# Substitutions in a nanobody against a Myxococcota glyoxalase-family protein

The target is a glyoxalase/bleomycin resistance protein/dioxygenase from Myxococcota.

Target sequence: MAIKSATPYLVFGGKAEEAIAFYSGALGAKVQTLQRFGDMQPDCPAAIKNWVAHAVIQFDSGATLMLSDGSPEDKPTPGSSTHVALDIDSAAQGKAAFDALSKGGTVSQPLIEAPWGAQFGALQDRYGIRWMFNVAKG

Starting nanobody, numbered sequentially rather than by an antibody scheme: EVQLQASGGGLVQAGGSLRLSCAASRSLFSFVGLGWYRQAPGKQRELVASIFRFDFKLYPDSVKGRFAISRDNAENTVYLQMNSLKPEDTAVYYCNTRDRNGEEFWGQGTQVTVSS

The two are predicted to dock like this:
């Protein structure tokens, strides 16, 4: 068996487009692809026509996240056991990203020096997504 | 390079049922959504069912309650169950997919004829 990748897939229940803009600003993410329910169904209800059926955002390193609004019939329930972990190689950029991503959310671990020589932090963002930051000194 | 094979059409009396199948040459997970379209002679092609990730389904009012789209991910196949068929459902039926880059792929059509 050859697993070719393991990629986080985030579900927003109607707020995916807003979240993409937020992650663009906070993390420097760029939209690689974006498709809406209206692309496949011209008669879809106006309320969901522009909902995100699938999107990929990409960081400068080439790393990606996938996201969508899921199904209009189901609301996502944020959990506590899953995080997206970010490794960031710039102290200044890491702090800026942490601060920006935490706006409207909850910081569970402030970004501080860890025993392994990097800074570590954790937060839940305004959409309920949980993140861990490992920020190298340099 | 994506191949779609639609089948299951035929002749049926009004009130009857047919089940169409669309077999894809790739995993259905590589597609954002799948749809069934139909085109009657002299008419524009129209979408009659869509299925998206997370099993979200949409139908136009003309077929809602009579048609049901489903998929079998293990068989890479999408189905269209057509019940309570009417003569106005007579058309060539096509399946269509759209991948994560927005590229569309079309299958060959399968003829459905509903006699009165």
């Amino acid at each position: 068996m050859a697993i070719k990748s393991a990629t986080p897939y985030l579900v927003f229940g109607g707020k995916a487009e807003e979240a993409i803009a937020f992650y663009s600003g906070a993390l420097g993410a760029k939209v690689q692809t974006l498709q809406r329910f209206g692309d496949m169904q011209p008669d879809c209800p106006a309320a969901i026509k522009n909902w995100v059926a699938h999107a990929v955002i990409q960081f400068d390193s080439g790393a990606t996240l996938m996201l969508s609004d899921g199904s209009p019939e189901d609301k996502p329930t944020p959990g506590s056991s899953t995080h997206v972990a970010l490794d960031i190689d710039s102290a200044a950029q890491g702090k800026a990203a942490f601060d920006a991503l935490s706006k409207g959310g909850t910081v569970s671990q402030p970004l501080i020096e860890a025993p392994w020589g990097a800074q570590f932090g954790a937060l839940q963002d305004r959409y309920g997504i949980r993140w861990m930051f490992n920020v190298a000194k340099g | 390079e994506v191949q779609l094979q639609a089948s299951g059409g035929g002749l049926v009396q009004a009130g009857g049922s047919l089940r169409l199948s669309c077999a894809a040459s790739r995993s259905l997970f590589s597609f954002v959504g799948l749809g069934w379209y139909r085109q009657a002679p002299g008419k524009q092609r129209e979408l009659v069912a869509s299925i998206f990730r997370f099993d979200f389904k949409l139908y136009p009012d003309s077929v809602k309650g009579r048609f049901a789209i489903s998929r079998d991910n293990a068989e890479n196949t999408v189905y269209l169950q057509m019940n309570s068929l009417k003569p106005e459902d007579t058309a060539v039926y096509y399946c269509n997919t759209r991948d994560r880059n927005g590229e569309e792929f079309w299958g060959q059509g399968t003829q459905v004829t509903v006699s009165s």

Every structure and binding effect described here is predicted by computation, not measured.

## CDR1 and the neighboring loops

Q: What happens when the starting binder receives G33L in CDR1 and F56Y in CDR2?

A: The variant is predicted to bind more tightly and becomes the template. G33 only grazes target M40, whereas leucine supplies a hydrophobic side chain to rest against it. Y56 keeps the phenylalanine's contacts with target F37, I48 and S71 to E73. Elsewhere, binder R53 gains a hydrogen bond to target Y9 and binder R100 meets target H54, while binder F52 leaves M40. Better coverage of the methionine is a plausible benefit, but neither substitution is isolated.

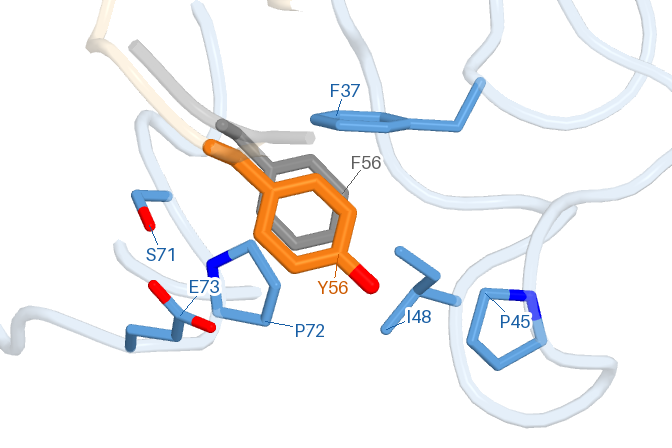
F56Y beside target F37, I48, P72 and E73, with the old side chain gray, the new one orange and target residues blue. Here and below, any dashes link polar atoms that lie close in one sampled model; the text follows the consensus of the predictions, so the two can differ.

Q: How does the template respond to V32Y in CDR1 with R100K in CDR3?

A: The calculation disfavors the pair, so the template stands. V32 touches target M40, A53 and H54, but tyrosine keeps only M40, and K100 loses the arginine's contact with H54. The binder shifts, and its R53 no longer hydrogen-bonds to target Y9 or H54. The ring may be too bulky here, though the lysine could also be responsible.

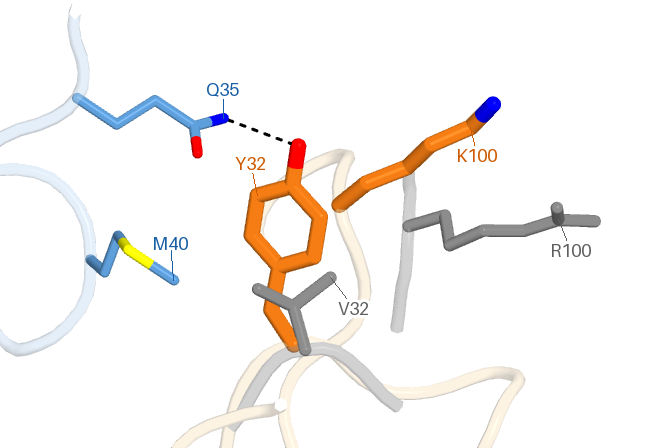
V32Y and R100K near target Q35 and M40, with the old binder laid onto the new pose.

Q: What about V32L alone?

A: Predicted affinity is essentially unchanged, and the template keeps valine. Leucine retains target M40 and H54 and trades A53 for Q35, while binder D99 loses its backbone hydrogen bond to Q35. A slightly longer aliphatic chain seems to fit without offering a net gain.

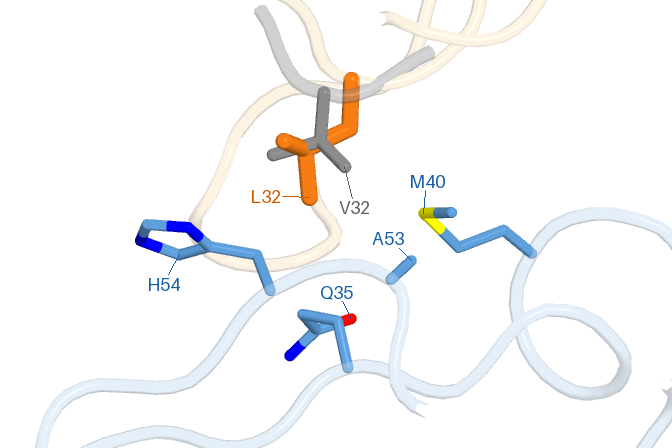
V32L with target Q35, M40, A53 and H54.

## CDR2, CDR3 and the target helix

Q: What follows from F52N in CDR2 together with R98K in CDR3?

A: These substitutions are expected to hurt badly and are dropped. In the template, F52 lies against target F37, Q41 and A53, and R98 against target M40. The variant cannot be placed reliably, so its contacts are unknown. Swapping an aromatic ring for a small polar amide is the more drastic change and may be the larger cost.

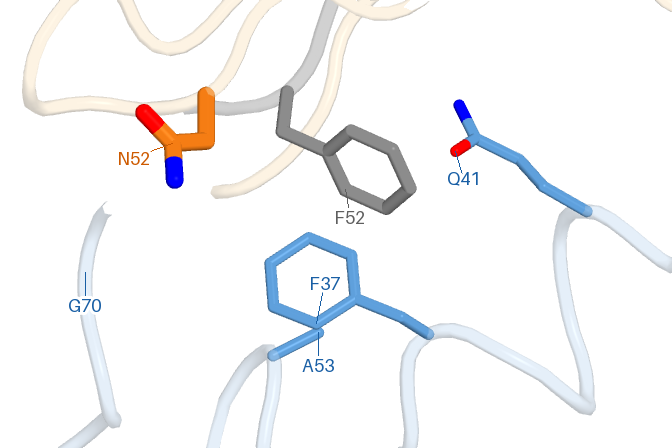
F52N with target F37, Q41, A53 and G70.

Q: Does R98W on its own make a difference?

A: It is expected to enhance affinity, and the template now carries W98. Both side chains contact M40 in the target helix, so the contacts alone do not explain the gain. A broad, rigid indole probably suits a methionine better than a flexible, charged arginine does.

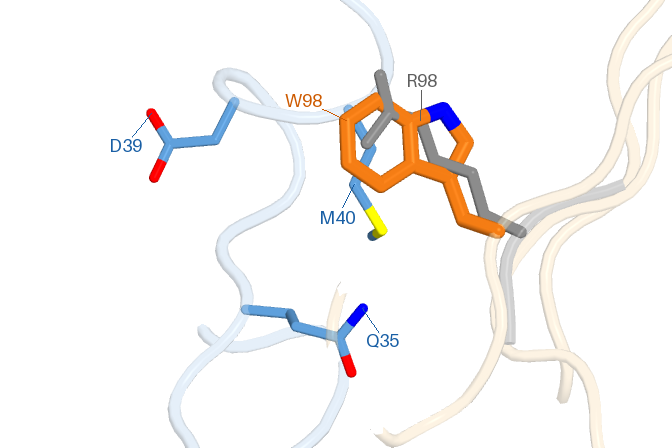
R98W with target Q35, D39 and M40.

Q: What does S50L do in CDR2?

A: This variant is predicted to bind much more weakly, so serine stays. Its hydroxyl hydrogen-bonds to Q41 in a target loop, whereas leucine can only press against that residue. Binder L47, F54 and Y56 also lose touch with target D43, V11 and F37, respectively. Those scattered losses suggest that the added bulk unsettles the interface as well as removing a polar bond.

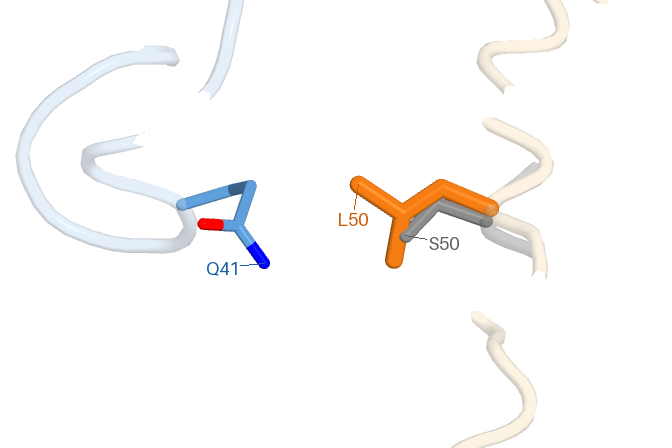
S50L beside target Q41.

Q: How do L33V in CDR1 and F54L in CDR2 fare together?

A: The calculation strongly disfavors them, and neither is kept. V33 still reaches target M40. F54 rests on target Y9, V11 and G70, but leucine loses Y9 and only skims V11, G70 and D74. Binder S50 also loses its bond to target Q41. The missing ring is the likelier cause, although valine may contribute.

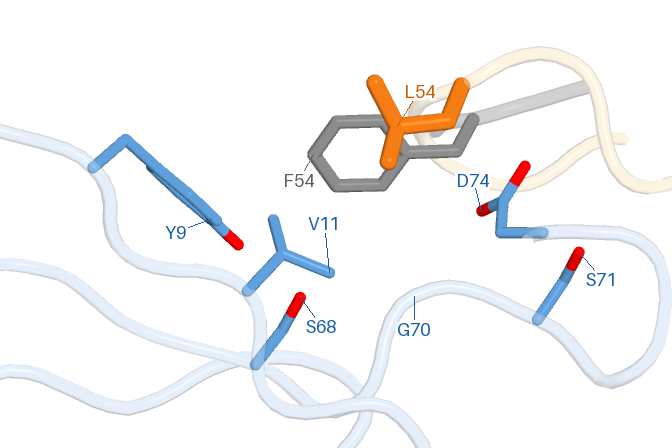
F54L with target Y9, V11, G70 and D74.

Q: What if CDR2 takes R53G and the reversion Y56F?

A: The combination is expected to reduce affinity and is set aside. Glycine gives up the arginine's hydrogen bonds to target Y9 and H54, and neighboring binder F54 loses target Y9, V11 and G70. F56 keeps most of the tyrosine's partners, exchanging target E73 for S71. Having no side chain at 53 may loosen the loop, but the two effects cannot be separated.

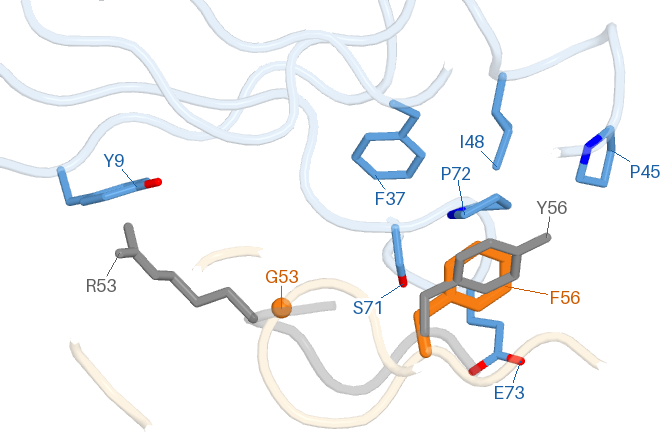
R53G and Y56F with target Y9, F37, I48, P72 and E73.

Q: What is the effect of L58N in CDR2 plus W98L in CDR3?

A: Binding is predicted to be far weaker, leaving the template as it is. L58 normally lies along target Q41, D43 and C44, and W98 covers target M40. No dependable binding arrangement emerges for the variant. Making one site polar while shrinking the other probably removes too much nonpolar surface, though each one's share is unknown.

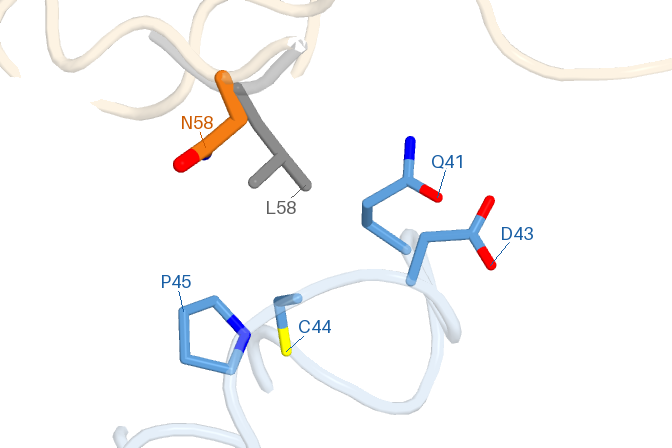
L58N with target Q41, D43, C44 and P45, the variant laid onto the earlier design's pose.

## The binder loops along the target strands

Q: How does CDR3 respond to D99Y and R100P?

A: The pair is disfavored by the calculation and is not carried forward. Y99 preserves the backbone hydrogen bond to target Q35, which needs no particular side chain, and P100 touches target H54 as arginine does. The contacts therefore leave the decline unexplained. Proline may constrain the loop awkwardly at this position.

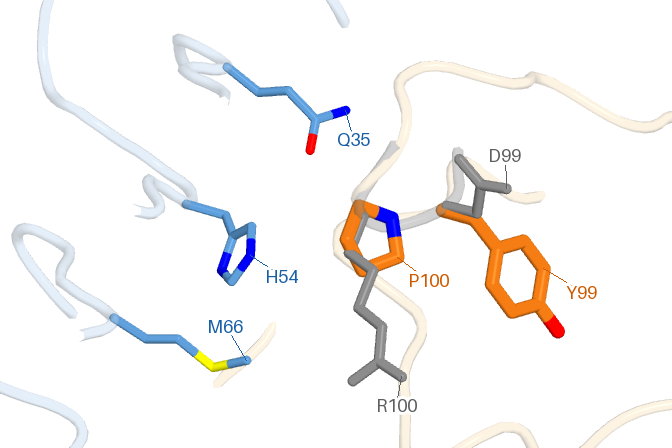
D99Y and R100P with target Q35, H54 and M66.

Q: What comes of combining F52H and L58Y in CDR2?

A: They are expected to reduce affinity sharply, so both are discarded. H52 keeps target F37 and hydrogen-bonds to the backbone of target A53, but loses Q41. Y58 bonds to the backbone of target D43 and touches P45, giving up leucine's packing along Q41, D43 and C44. Framework Y37 of the binder also loses its hydrogen bond to Q41. The new polar bonds apparently cannot make up for the disrupted fit around that glutamine.

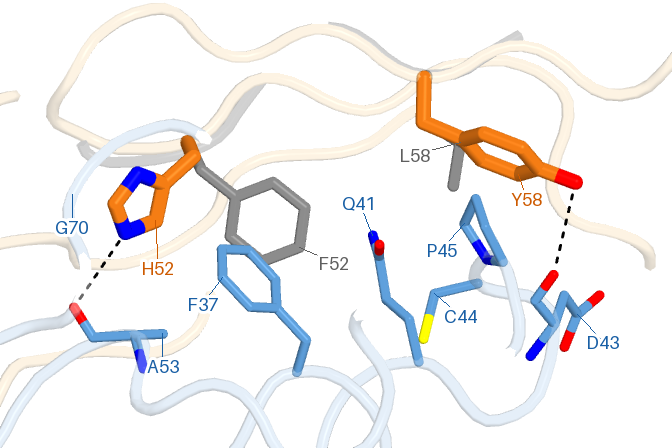
F52H and L58Y with target F37, Q41, D43, P45 and A53.

Q: Does adding a hydroxyl through F54Y in CDR2 matter?

A: The variant is predicted to bind more weakly, and phenylalanine remains. Tyrosine keeps target G70 and picks up S71, but leaves the strand residues Y9 and V11. The hydroxyl may lack room or a polar partner there, displacing the ring.

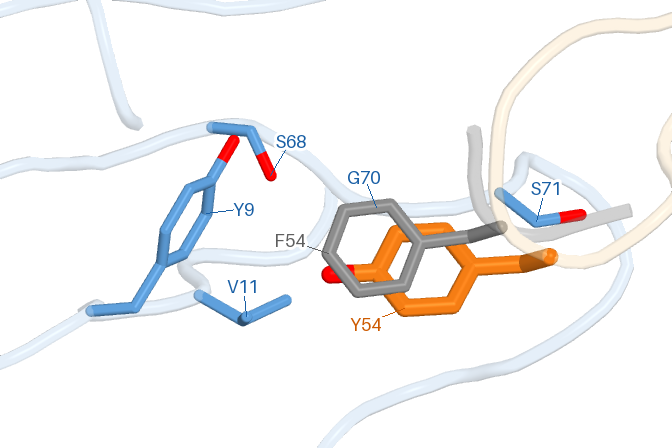
F54Y with target Y9, V11, G70 and S71.

Q: And F52I alone, in the same loop?

A: It is expected to hurt severely, so the template retains F52. Isoleucine keeps target F37 but not Q41. Binder Y37 loses its bond to Q41, and binder F54 loses target Y9 and V11. Hydrophobicity alone seems insufficient: the size and flat shape of phenylalanine probably help seat its neighbors.

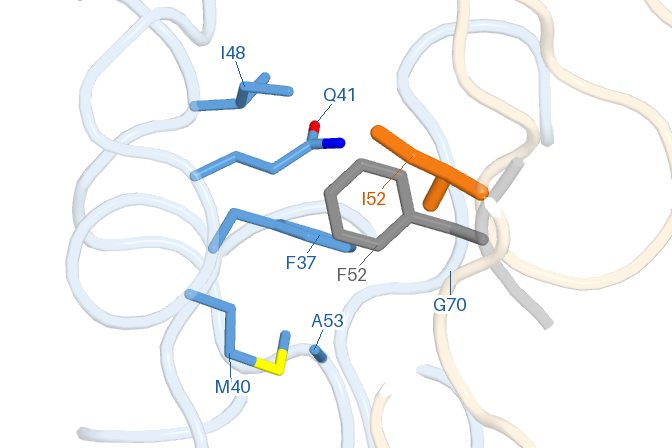
F52I with target F37, M40, Q41 and A53.

Q: What happens with R100Q and G102P in CDR3?

A: The calculation favors this variant, which becomes the template. Q100 maintains contact with target H54 without arginine's charge. G102 only brushes target Q35, whereas the proline ring settles against it. Proline may also stiffen the loop in a useful shape, but the gain can only be credited to the pair.

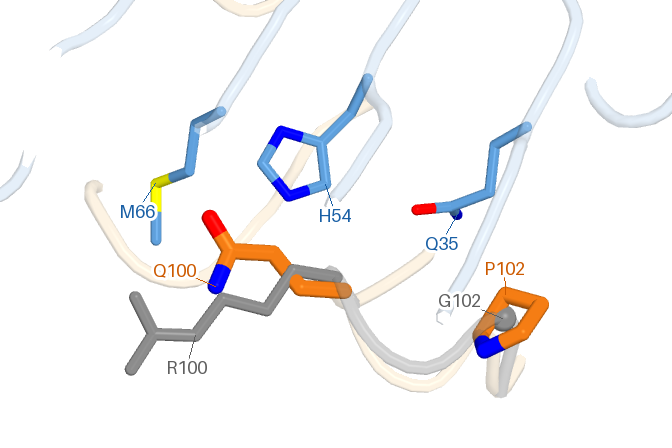
R100Q and G102P with target Q35, H54 and M66.

## Contacts at target Q41, M40 and Y9

Q: How does the template take S50G in CDR2 with W98E in CDR3?

A: Affinity is expected to fall, and neither substitution is kept. Glycine removes the serine's hydrogen bond to target Q41. In this template W98 both lies on target M40 and hydrogen-bonds to its backbone. Glutamate still touches M40 but bonds to target Q35 instead. A carboxylate is probably a poorer cover for methionine, though the lost serine bond could matter as much.

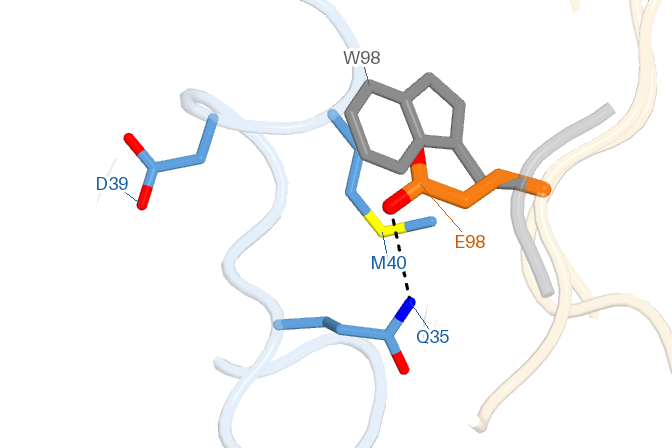
W98E with target Q35, D39 and M40.

Q: What do R53M and D55G do in CDR2?

A: Predicted binding stays about level, so the template is unchanged. Methionine replaces the arginine's hydrogen bonds to target Y9 and H54 with nonpolar contact against Y9. Position 55 has no consistent target partner as either residue. The arginine's bonds thus seem replaceable when a long side chain remains, unless D55G is offsetting a loss.

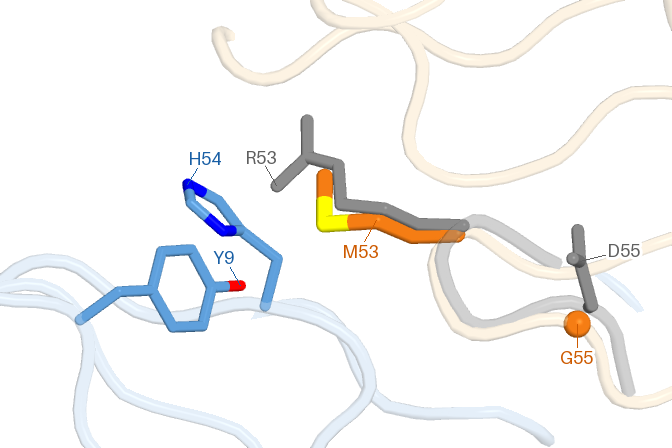
R53M and D55G with target Y9 and H54.

## The whole interface

The best design overall carries G33L, F56Y, R98W, R100Q and G102P. It is predicted to bind much more tightly than the starting nanobody, with a confidently modelled interface.

Final sequence: EVQLQASGGGLVQAGGSLRLSCAASRSLFSFVLLGWYRQAPGKQRELVASIFRFDYKLYPDSVKGRFAISRDNAENTVYLQMNSLKPEDTAVYYCNTWDQNPEEFWGQGTQVTVSS

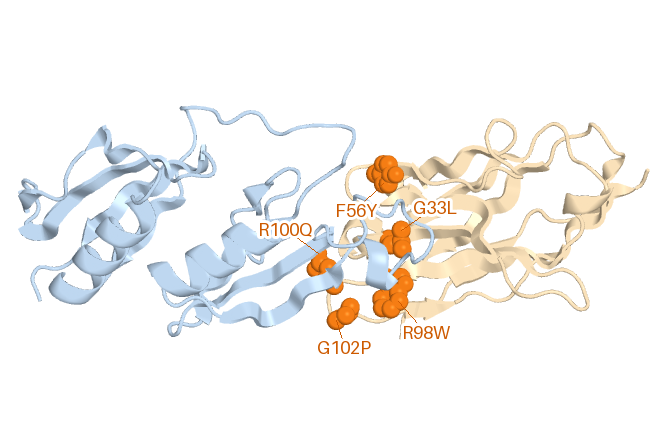
The final complex, with the target pale blue, the binder pale orange and side chains that differ from the start as orange spheres.

The predictions favor nonpolar cover for target M40, provided by binder W98, L33 and a modest aliphatic residue at 32, either valine or leucine. In CDR2 they favor phenylalanine at 52 against target F37 and Q41, and at 54 against target Y9, V11 and G70. Even the single substitutions F52I and F54Y are disfavored. Binder Y56 adds an aromatic contact with target F37, I48 and P72.

Around target Q41, the preferred design offers hydrogen bonds from the small S50 and framework Y37, with L47 and L58 alongside. A long side chain at binder position 53, arginine or possibly methionine, meets target Y9. In CDR3, the favored pair Q100 and P102 contacts target H54 and Q35, and the backbone of binder D99 also bonds to Q35.

The calculations argue against leucine's bulk at 50. With less certainty, because the substitutions come in pairs, they also argue against tyrosine at 32, glycine at 50 or 53, asparagine or tyrosine at 58, smaller replacements for W98 and proline at 100. Throughout, the predictions favor preserving the nonpolar fit over trading it for new hydrogen bonds.